The target is a signal transducing protein from Bacteroidota, or possibly one domain of it, and the binder is a 126-residue nanobody. The site spans a helix with both hydrophobic and acidic side chains, nearby strands and the target's C-terminal end. All structures and binding outcomes here come from computation rather than measurement.

Target: MRDWQSVFKDNREYRALIVKEVLEDLDMQPVIVNKKVSAYGFGNFEIFVAPDQVIRAIKIIKEEIKFE

Starting nanobody: DVQLVESGGGLVQAGGSLRLSCAASGFTSDDVLHYWGRQAPGKGREWVSGIYMDEMYKAYASSVKGRFTISRDNAKNTLYLQMNNLKPEDTALYYCVKYDYSSNDDGEVEVDRRYWGQGTQVTVSS

Predicted starting complex, target first:
Amino acid sequence: MRDWQSVFKDNREYRALIVKEVLEDLDMQPVIVNKKVSAYGFGNFEIFVAPDQVIRAIKIIKEEIKFE
Amino acid sequence: DVQLVESGGGLVQAGGSLRLSCAASGFTSDDVLHYWGRQAPGKGREWVSGIYMDEMYKAYASSVKGRFTISRDNAKNTLYLQMNNLKPEDTALYYCVKYDYSSNDDGEVEVDRRYWGQGTQVTVSS
């Protein structure tokens, strides 16, 4: 992942997996990384997308996915 | 011998309700993501709703939130989608998906295998 940027971070695996599947279905080629060394309460799971997808991905995550 | 079989689709008037079922067999994993997707004629696939860890964690597409309810019976290994206040734009082939994943040595999470049902048709007439 050369220029790819993080668009989602959460320590709850299910949320990251849902985000990945939503973006995958939109052909945005998301990558999910499990960063088990994150010790300070920031997410253990991050979603990355290519630079030209960042704004679109953030908007979709904020507006289209409703977690309970 | 891993299978997902959807049922419960049909023709319904706008404002009506349907309950979809997805029976899963041949799986041995516990904490997998299980979700409903749909595909309308001539359109791409759309994620609808997902569930993780029994009914503890649920998520919905904004277009169906408040109208659809996802649930799962882990003893029966069956996923449900209760669809209320149906609209013509909900017309689609509805399918369930279950998948396994793993982390590689670099910590990247990869989807090892996705399992797809054949789908059940939902048609909402105006």

Numbering is sequential along each chain, not by an antibody scheme. Swaps are always in the binder, and each design is compared with the template, the best design so far.

The first design is Y35→D/Y57→L/G107→A. In CDR1, Y35 rests on target E21; in CDR2, Y57 rests on target Y14; and in CDR3, G107 makes a backbone hydrogen bond with target N34. The combination is a predicted loss for binding. No reliable pose emerges. An aspartate facing E21 could be repelled, but the swaps cannot be separated.

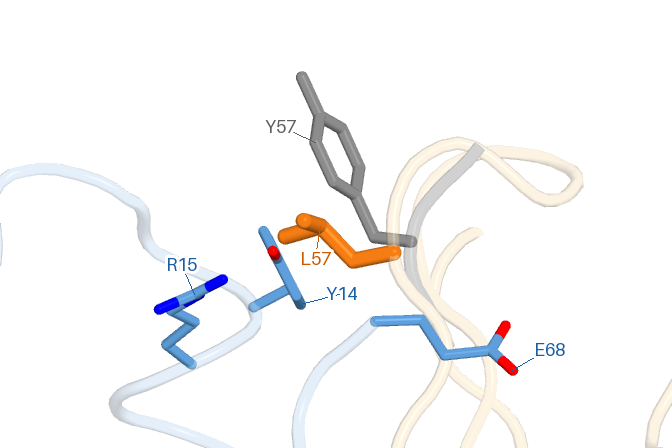
Y57→L near target Y14, R15 and E68, overlaid on the earlier pose, with the old side chain gray, the new one orange and target residues blue. In every panel, a dashed line is a polar contact in that particular model; the text follows the consensus of the predictions, so the two can differ.

Y101→T/G107→T/R114→Y alters three CDR3 residues: Y101 lies against target L17, G107 bonds to target N34, and R114 grazes target E24. Versus the template, it is predicted to bind worse. Its placement is uncertain, and losing either the ring or the positive charge could contribute.

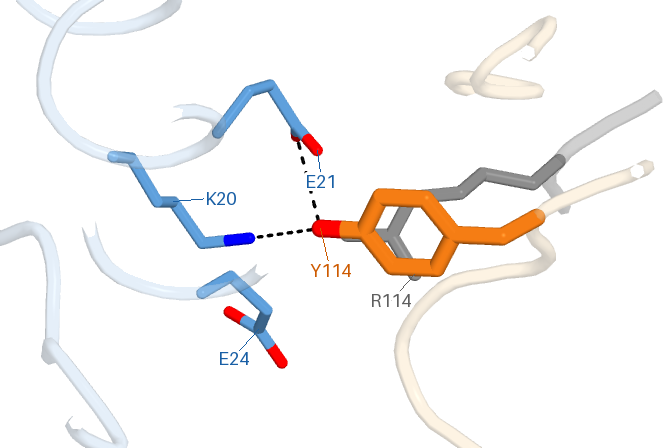
R114→Y near target K20, E21 and E24.

Y57→D alone replaces the ring lying against target Y14. Interaction with the target is predicted to be strongly favoured, and this design becomes the template. D57 still touches Y14, while binder K58 loses some contact with target E68. These contacts do not explain the gain, though a small polar residue may suit a spot close to target R15.

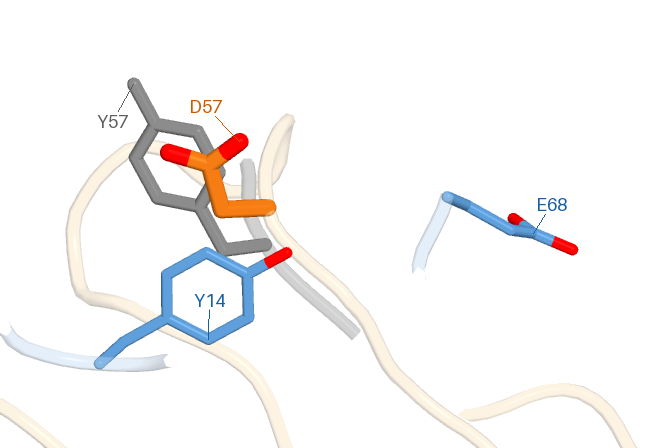
Y57→D near target Y14 and E68.

D57→Y/Y99→T/R114→L reverses that swap and changes two CDR3 residues. Y99 touches target L17 and E21, and R114 now forms a salt bridge with E21, despite lying near target K20. The modelled complex is far less tight than the template's. No dependable pose is found. Restoring Y57 probably accounts for some of this, and stripping E21 of two partners may add to it.

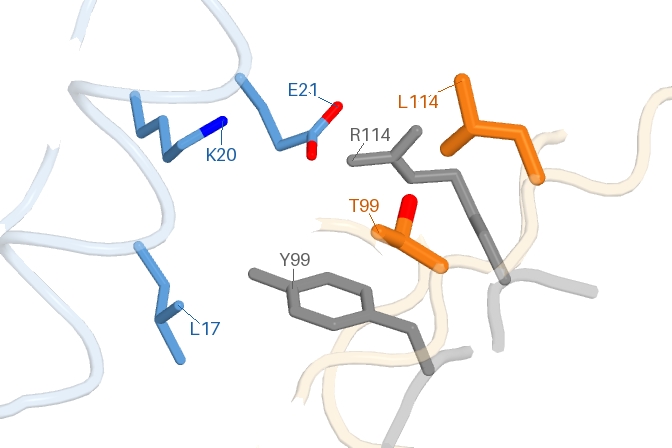
Y99→T/R114→L near target L17, K20 and E21.

Y35→E replaces a tyrosine that both covers target E21 and hydrogen-bonds to it in the template. It is a large predicted loss for binding. The binder has no convincing placement, probably because a hydrogen-bond donor has become a negative charge facing another.

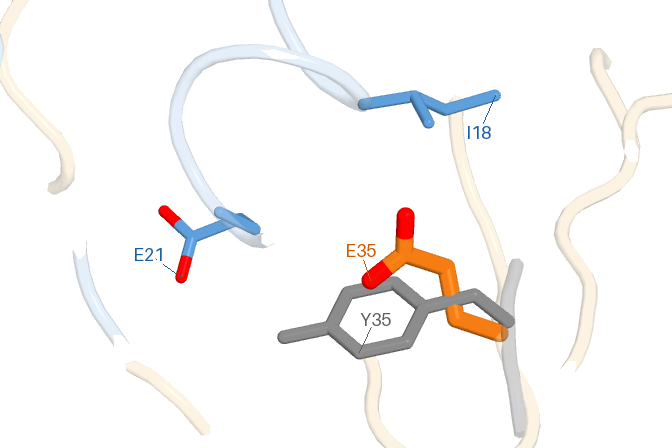
Y35→E near target I18 and E21.

S103→Q lengthens a CDR3 residue that only brushes target N34. It is expected to bind about as well as the template, which stays. Q103 touches and hydrogen-bonds to N34, binder Y99 bonds to target E21, and binder R114 pairs with target E24. Exposed polar contacts may do little more than replace bonds to water.

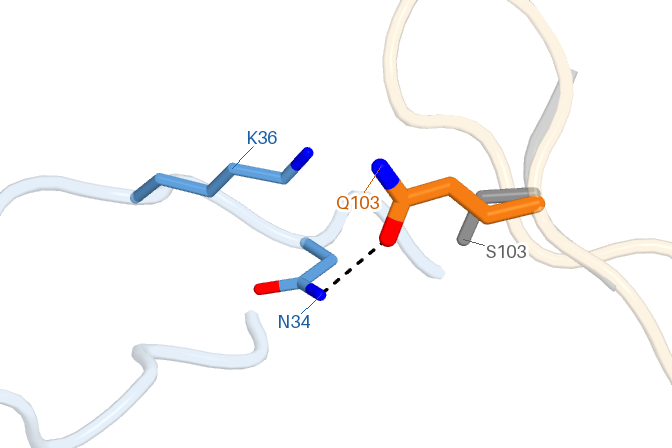
S103→Q near target N34 and K36.

Y52→S/D57→T/G107→Y changes two residues touching target Y14, with Y52 also hydrogen-bonded to target E13, plus the glycine bonded to target N34. Predicted interaction is essentially unaffected, and the template stays. S52 keeps Y14 but loses E13, T57 reaches target Y14, R15 and F67, and Y107 retains the backbone bond. Binder K65 loses its salt bridge to target E68, while K58 regains contact there. Gains and losses may be cancelling.

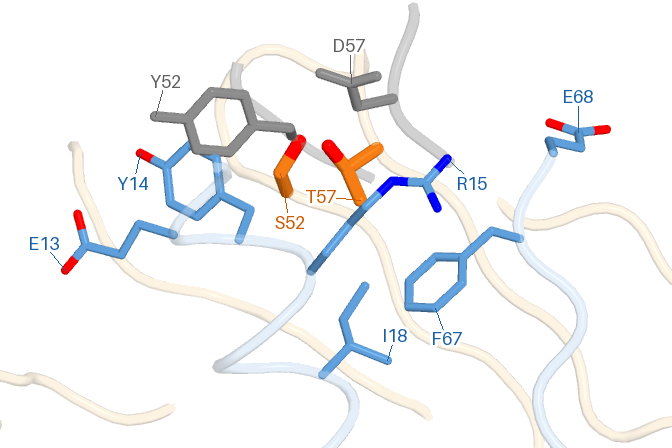
D57→T/Y52→S near target E13, Y14, R15 and F67.

Y52→L/S103→I/G107→S again replaces the tyrosine at target E13 and Y14, along with both residues beside target N34. The complex is computed to be less tight than the template's. L52 keeps only Y14, I103 leans on N34, S107 holds the backbone bond, and binder D57 gains salt bridges to target R12 and R15. The contacts offer no clear cause.

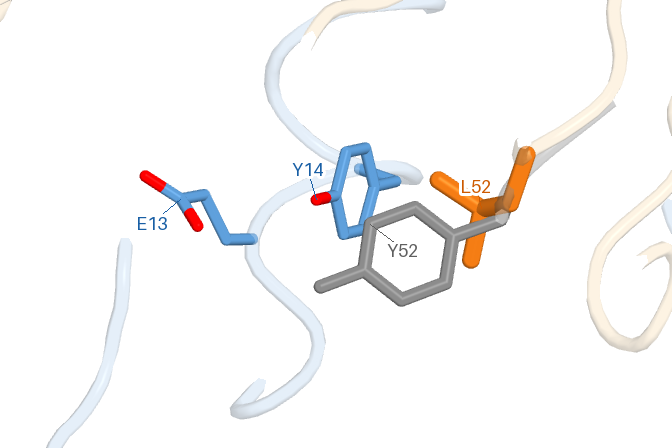
Y52→L near target E13 and Y14.

Y35→L/D57→F/A59→N changes the residues meeting target E21, Y14 and F67, respectively. This is a large predicted loss for binding. The pose is unresolved. Leucine cannot hydrogen-bond to E21, phenylalanine returns a ring to 57, and asparagine may crowd F67, so each is a suspect.

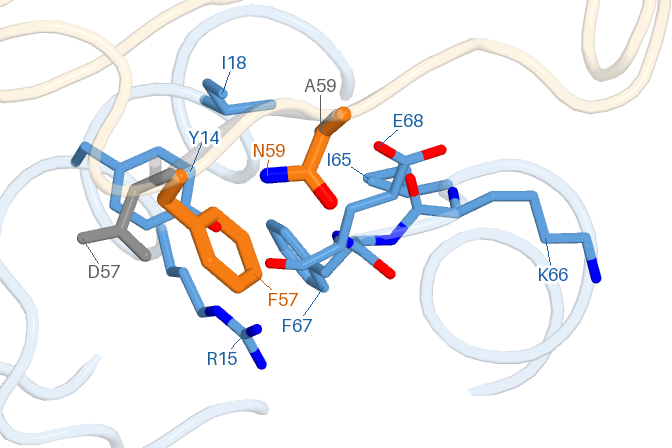
A59→N/D57→F near target Y14, R15, I18 and F67, overlaid on the earlier pose.

G50→R puts a long, charged side chain on a CDR2 glycine that just reaches target I18. Versus the template, it is predicted to bind far worse. No trustworthy pose results. Although the helix has acidic residues nearby, there is probably no room for arginine over hydrophobic I18.

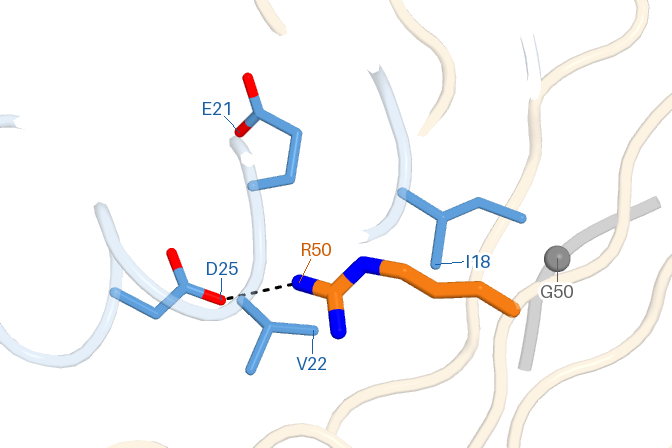
G50→R near target I18, E21, V22 and D25.

Y52→I/G107→E/V109→I changes the tyrosine at target E13 and Y14 and both CDR3 residues that bond to the target's backbone, G107 at N34 and V109 at I32. V109 also touches target N34 and F45. Interaction is predicted to be favoured, and this design becomes the template. I52 keeps Y14, but CDR3 rearranges: both backbone bonds go, E107 only skims N34, and I109 settles against target E13 and L17. Binder Y99 bonds to target E21, and R114 adds a salt bridge to target E24. A closer grip on the helix may outweigh the lost strand contacts, though no single swap can take the credit.

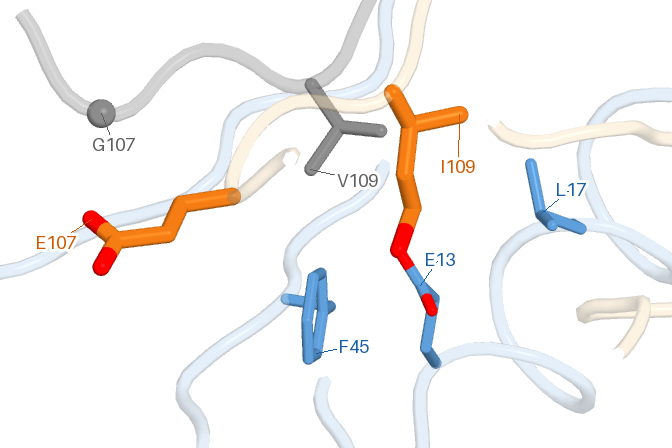
V109→I/G107→E near target E13, L17 and F45, with the old binder overlaid on the new pose.

S103→P changes a residue that now has no lasting target contact. The modelled complex is about as tight as the template's, and the swap is not kept. Proline also stays clear of the target, suggesting that the loop tolerates stiffening here.

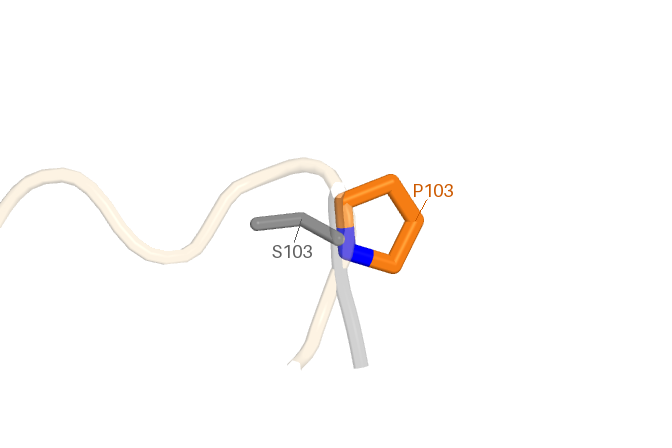
S103→P, with no target residue close enough to draw.

E55→P/Y99→S/R114→K changes a CDR2 residue away from the target, the tyrosine at target L17 and E21, and the arginine bridging target E21 and E24. It is a large predicted loss for binding. P55 makes no steady contact, S99 hardly reaches E21, and K114 pairs with E21 alone. Contacts gained elsewhere, including binder D57 with target R15, do not compensate. A looser hold on the helix is plausible, though proline could also distort CDR2.

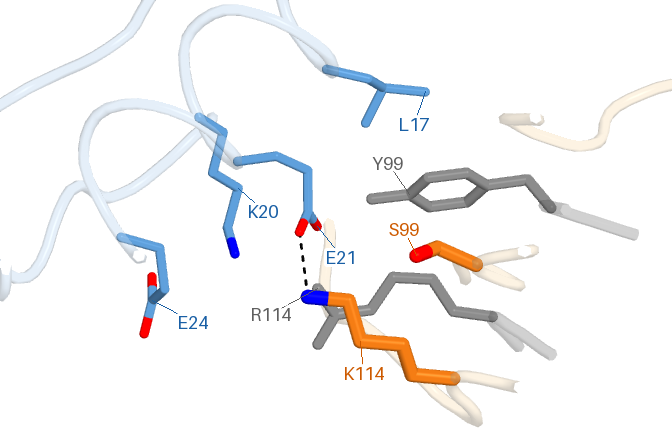
R114→K/Y99→S near target L17, K20, E21 and E24.

L33→F enlarges the CDR1 leucine seated on target L17 and I18. Versus the template, it is expected to bind far worse. F33 keeps both contacts and adds target Y14, and binder D57 bonds to Y14, but R114 loses its salt bridge to target E24. The ring may be too bulky, shifting the binder even as it touches more.

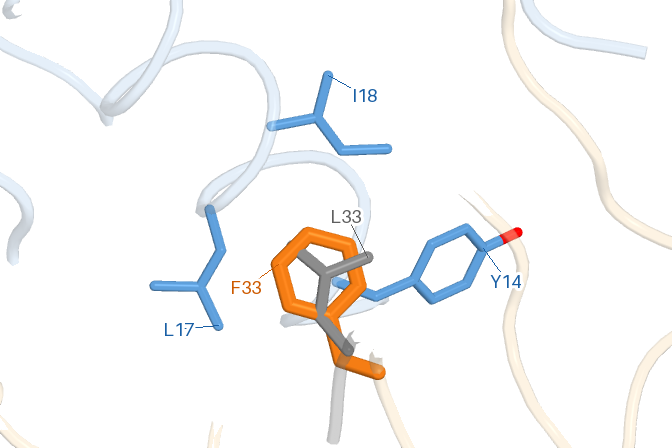
L33→F near target Y14, L17 and I18.

L33→N/I52→Y/K58→H replaces that leucine, the isoleucine on target Y14, and a CDR2 lysine whose backbone bonds to target E68. Interaction is predicted to be strongly disfavoured. The binder finds no credible pose. Polar asparagine seems ill suited to L17 and I18, but its effect is not isolated.

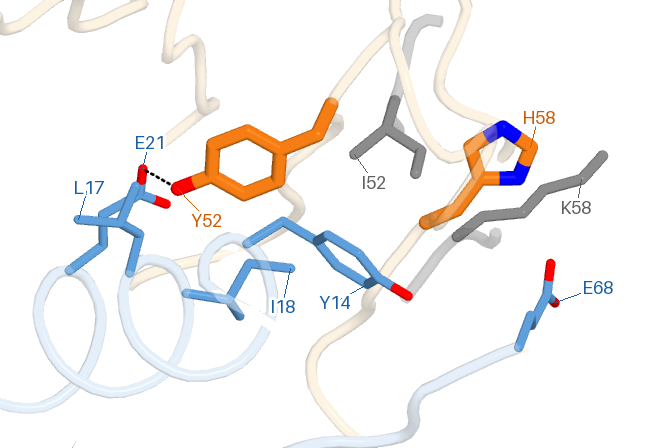
K58→H/I52→Y near target Y14, L17, I18, E21 and E68.

I52→Y/Y99→S/E108→I changes the residue on target Y14, the tyrosine at target L17 and E21, and a CDR3 glutamate with no steady contact. The complex is computed to be less tight than the template's. Y52 keeps Y14, and I108 grazes target V31 and I32. S99 bonds to E21 but leaves L17, while binder Y101 moves onto L17, K20 and E21. It may be an incomplete substitute for the ring at 99.

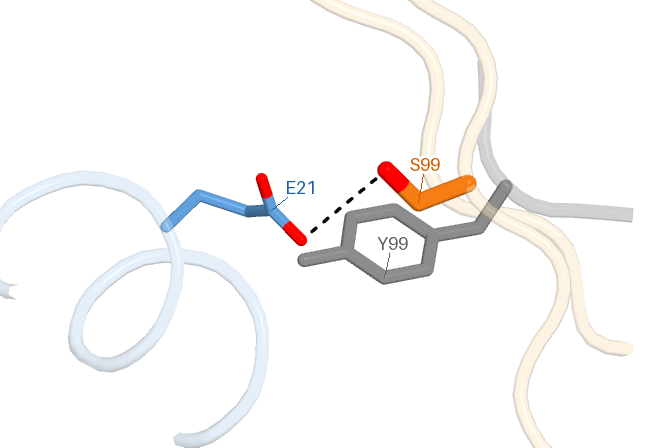
Y99→S near target E21, with the old binder overlaid on the new pose.

L33→H puts a polar ring in place of the leucine on target L17 and I18. It is a large predicted loss for binding. H33 makes no lasting contact, binder Y35 slips from bonding target E21 to D25, and binder Y99 leaves L17. This suggests that the leucine helps hold the binder in register along the helix.

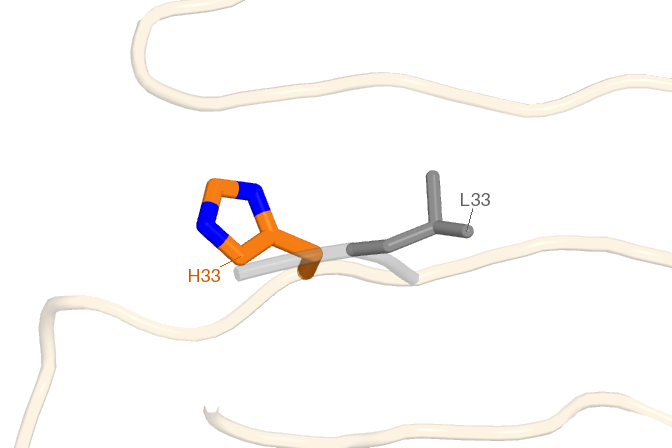
L33→H, with the old binder overlaid on the new pose and no target residue close enough to draw.

The best design overall carries Y52→I/Y57→D/G107→E/V109→I. It is predicted to bind far better than the start, with moderate confidence in its interface.

Final nanobody: DVQLVESGGGLVQAGGSLRLSCAASGFTSDDVLHYWGRQAPGKGREWVSGIIMDEMDKAYASSVKGRFTISRDNAKNTLYLQMNNLKPEDTALYYCVKYDYSSNDDEEIEVDRRYWGQGTQVTVSS

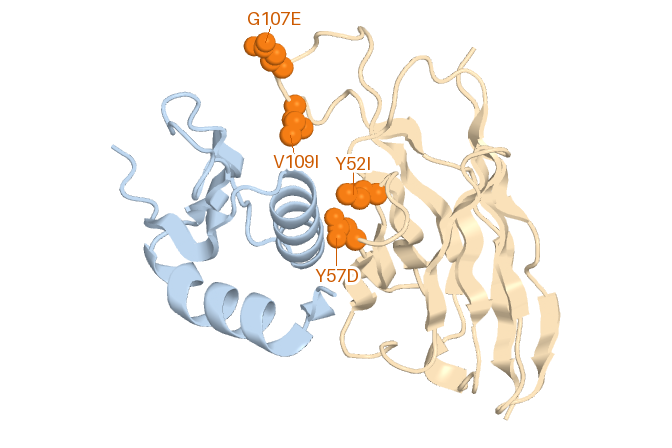
The final complex, with the target pale blue, the binder pale orange and side chains that differ from the start as orange spheres.

The predictions favour a binder that covers the helix's hydrophobic face and complements its acidic residues. Target L17 and I18 are best met by leucine at binder 33, with I109 alongside and G50 left small. Target E21 and E24 suit hydrogen-bond donors and positive charge, supplied by Y35, Y99 and R114, although the last two were changed only in combinations. Beside target Y14, a small polar residue is favoured at 57, and 52 need not be aromatic. Binder W47 covers target I18, V22 and I65, while K58, Y60 and S62 make backbone bonds to the target's C-terminal end; these persist from start to finish but are largely untested. Position 103 appears tolerant. The choices to avoid are an acid at 35, arginine at 50, tyrosine at 57, and a bulky or polar replacement at 33.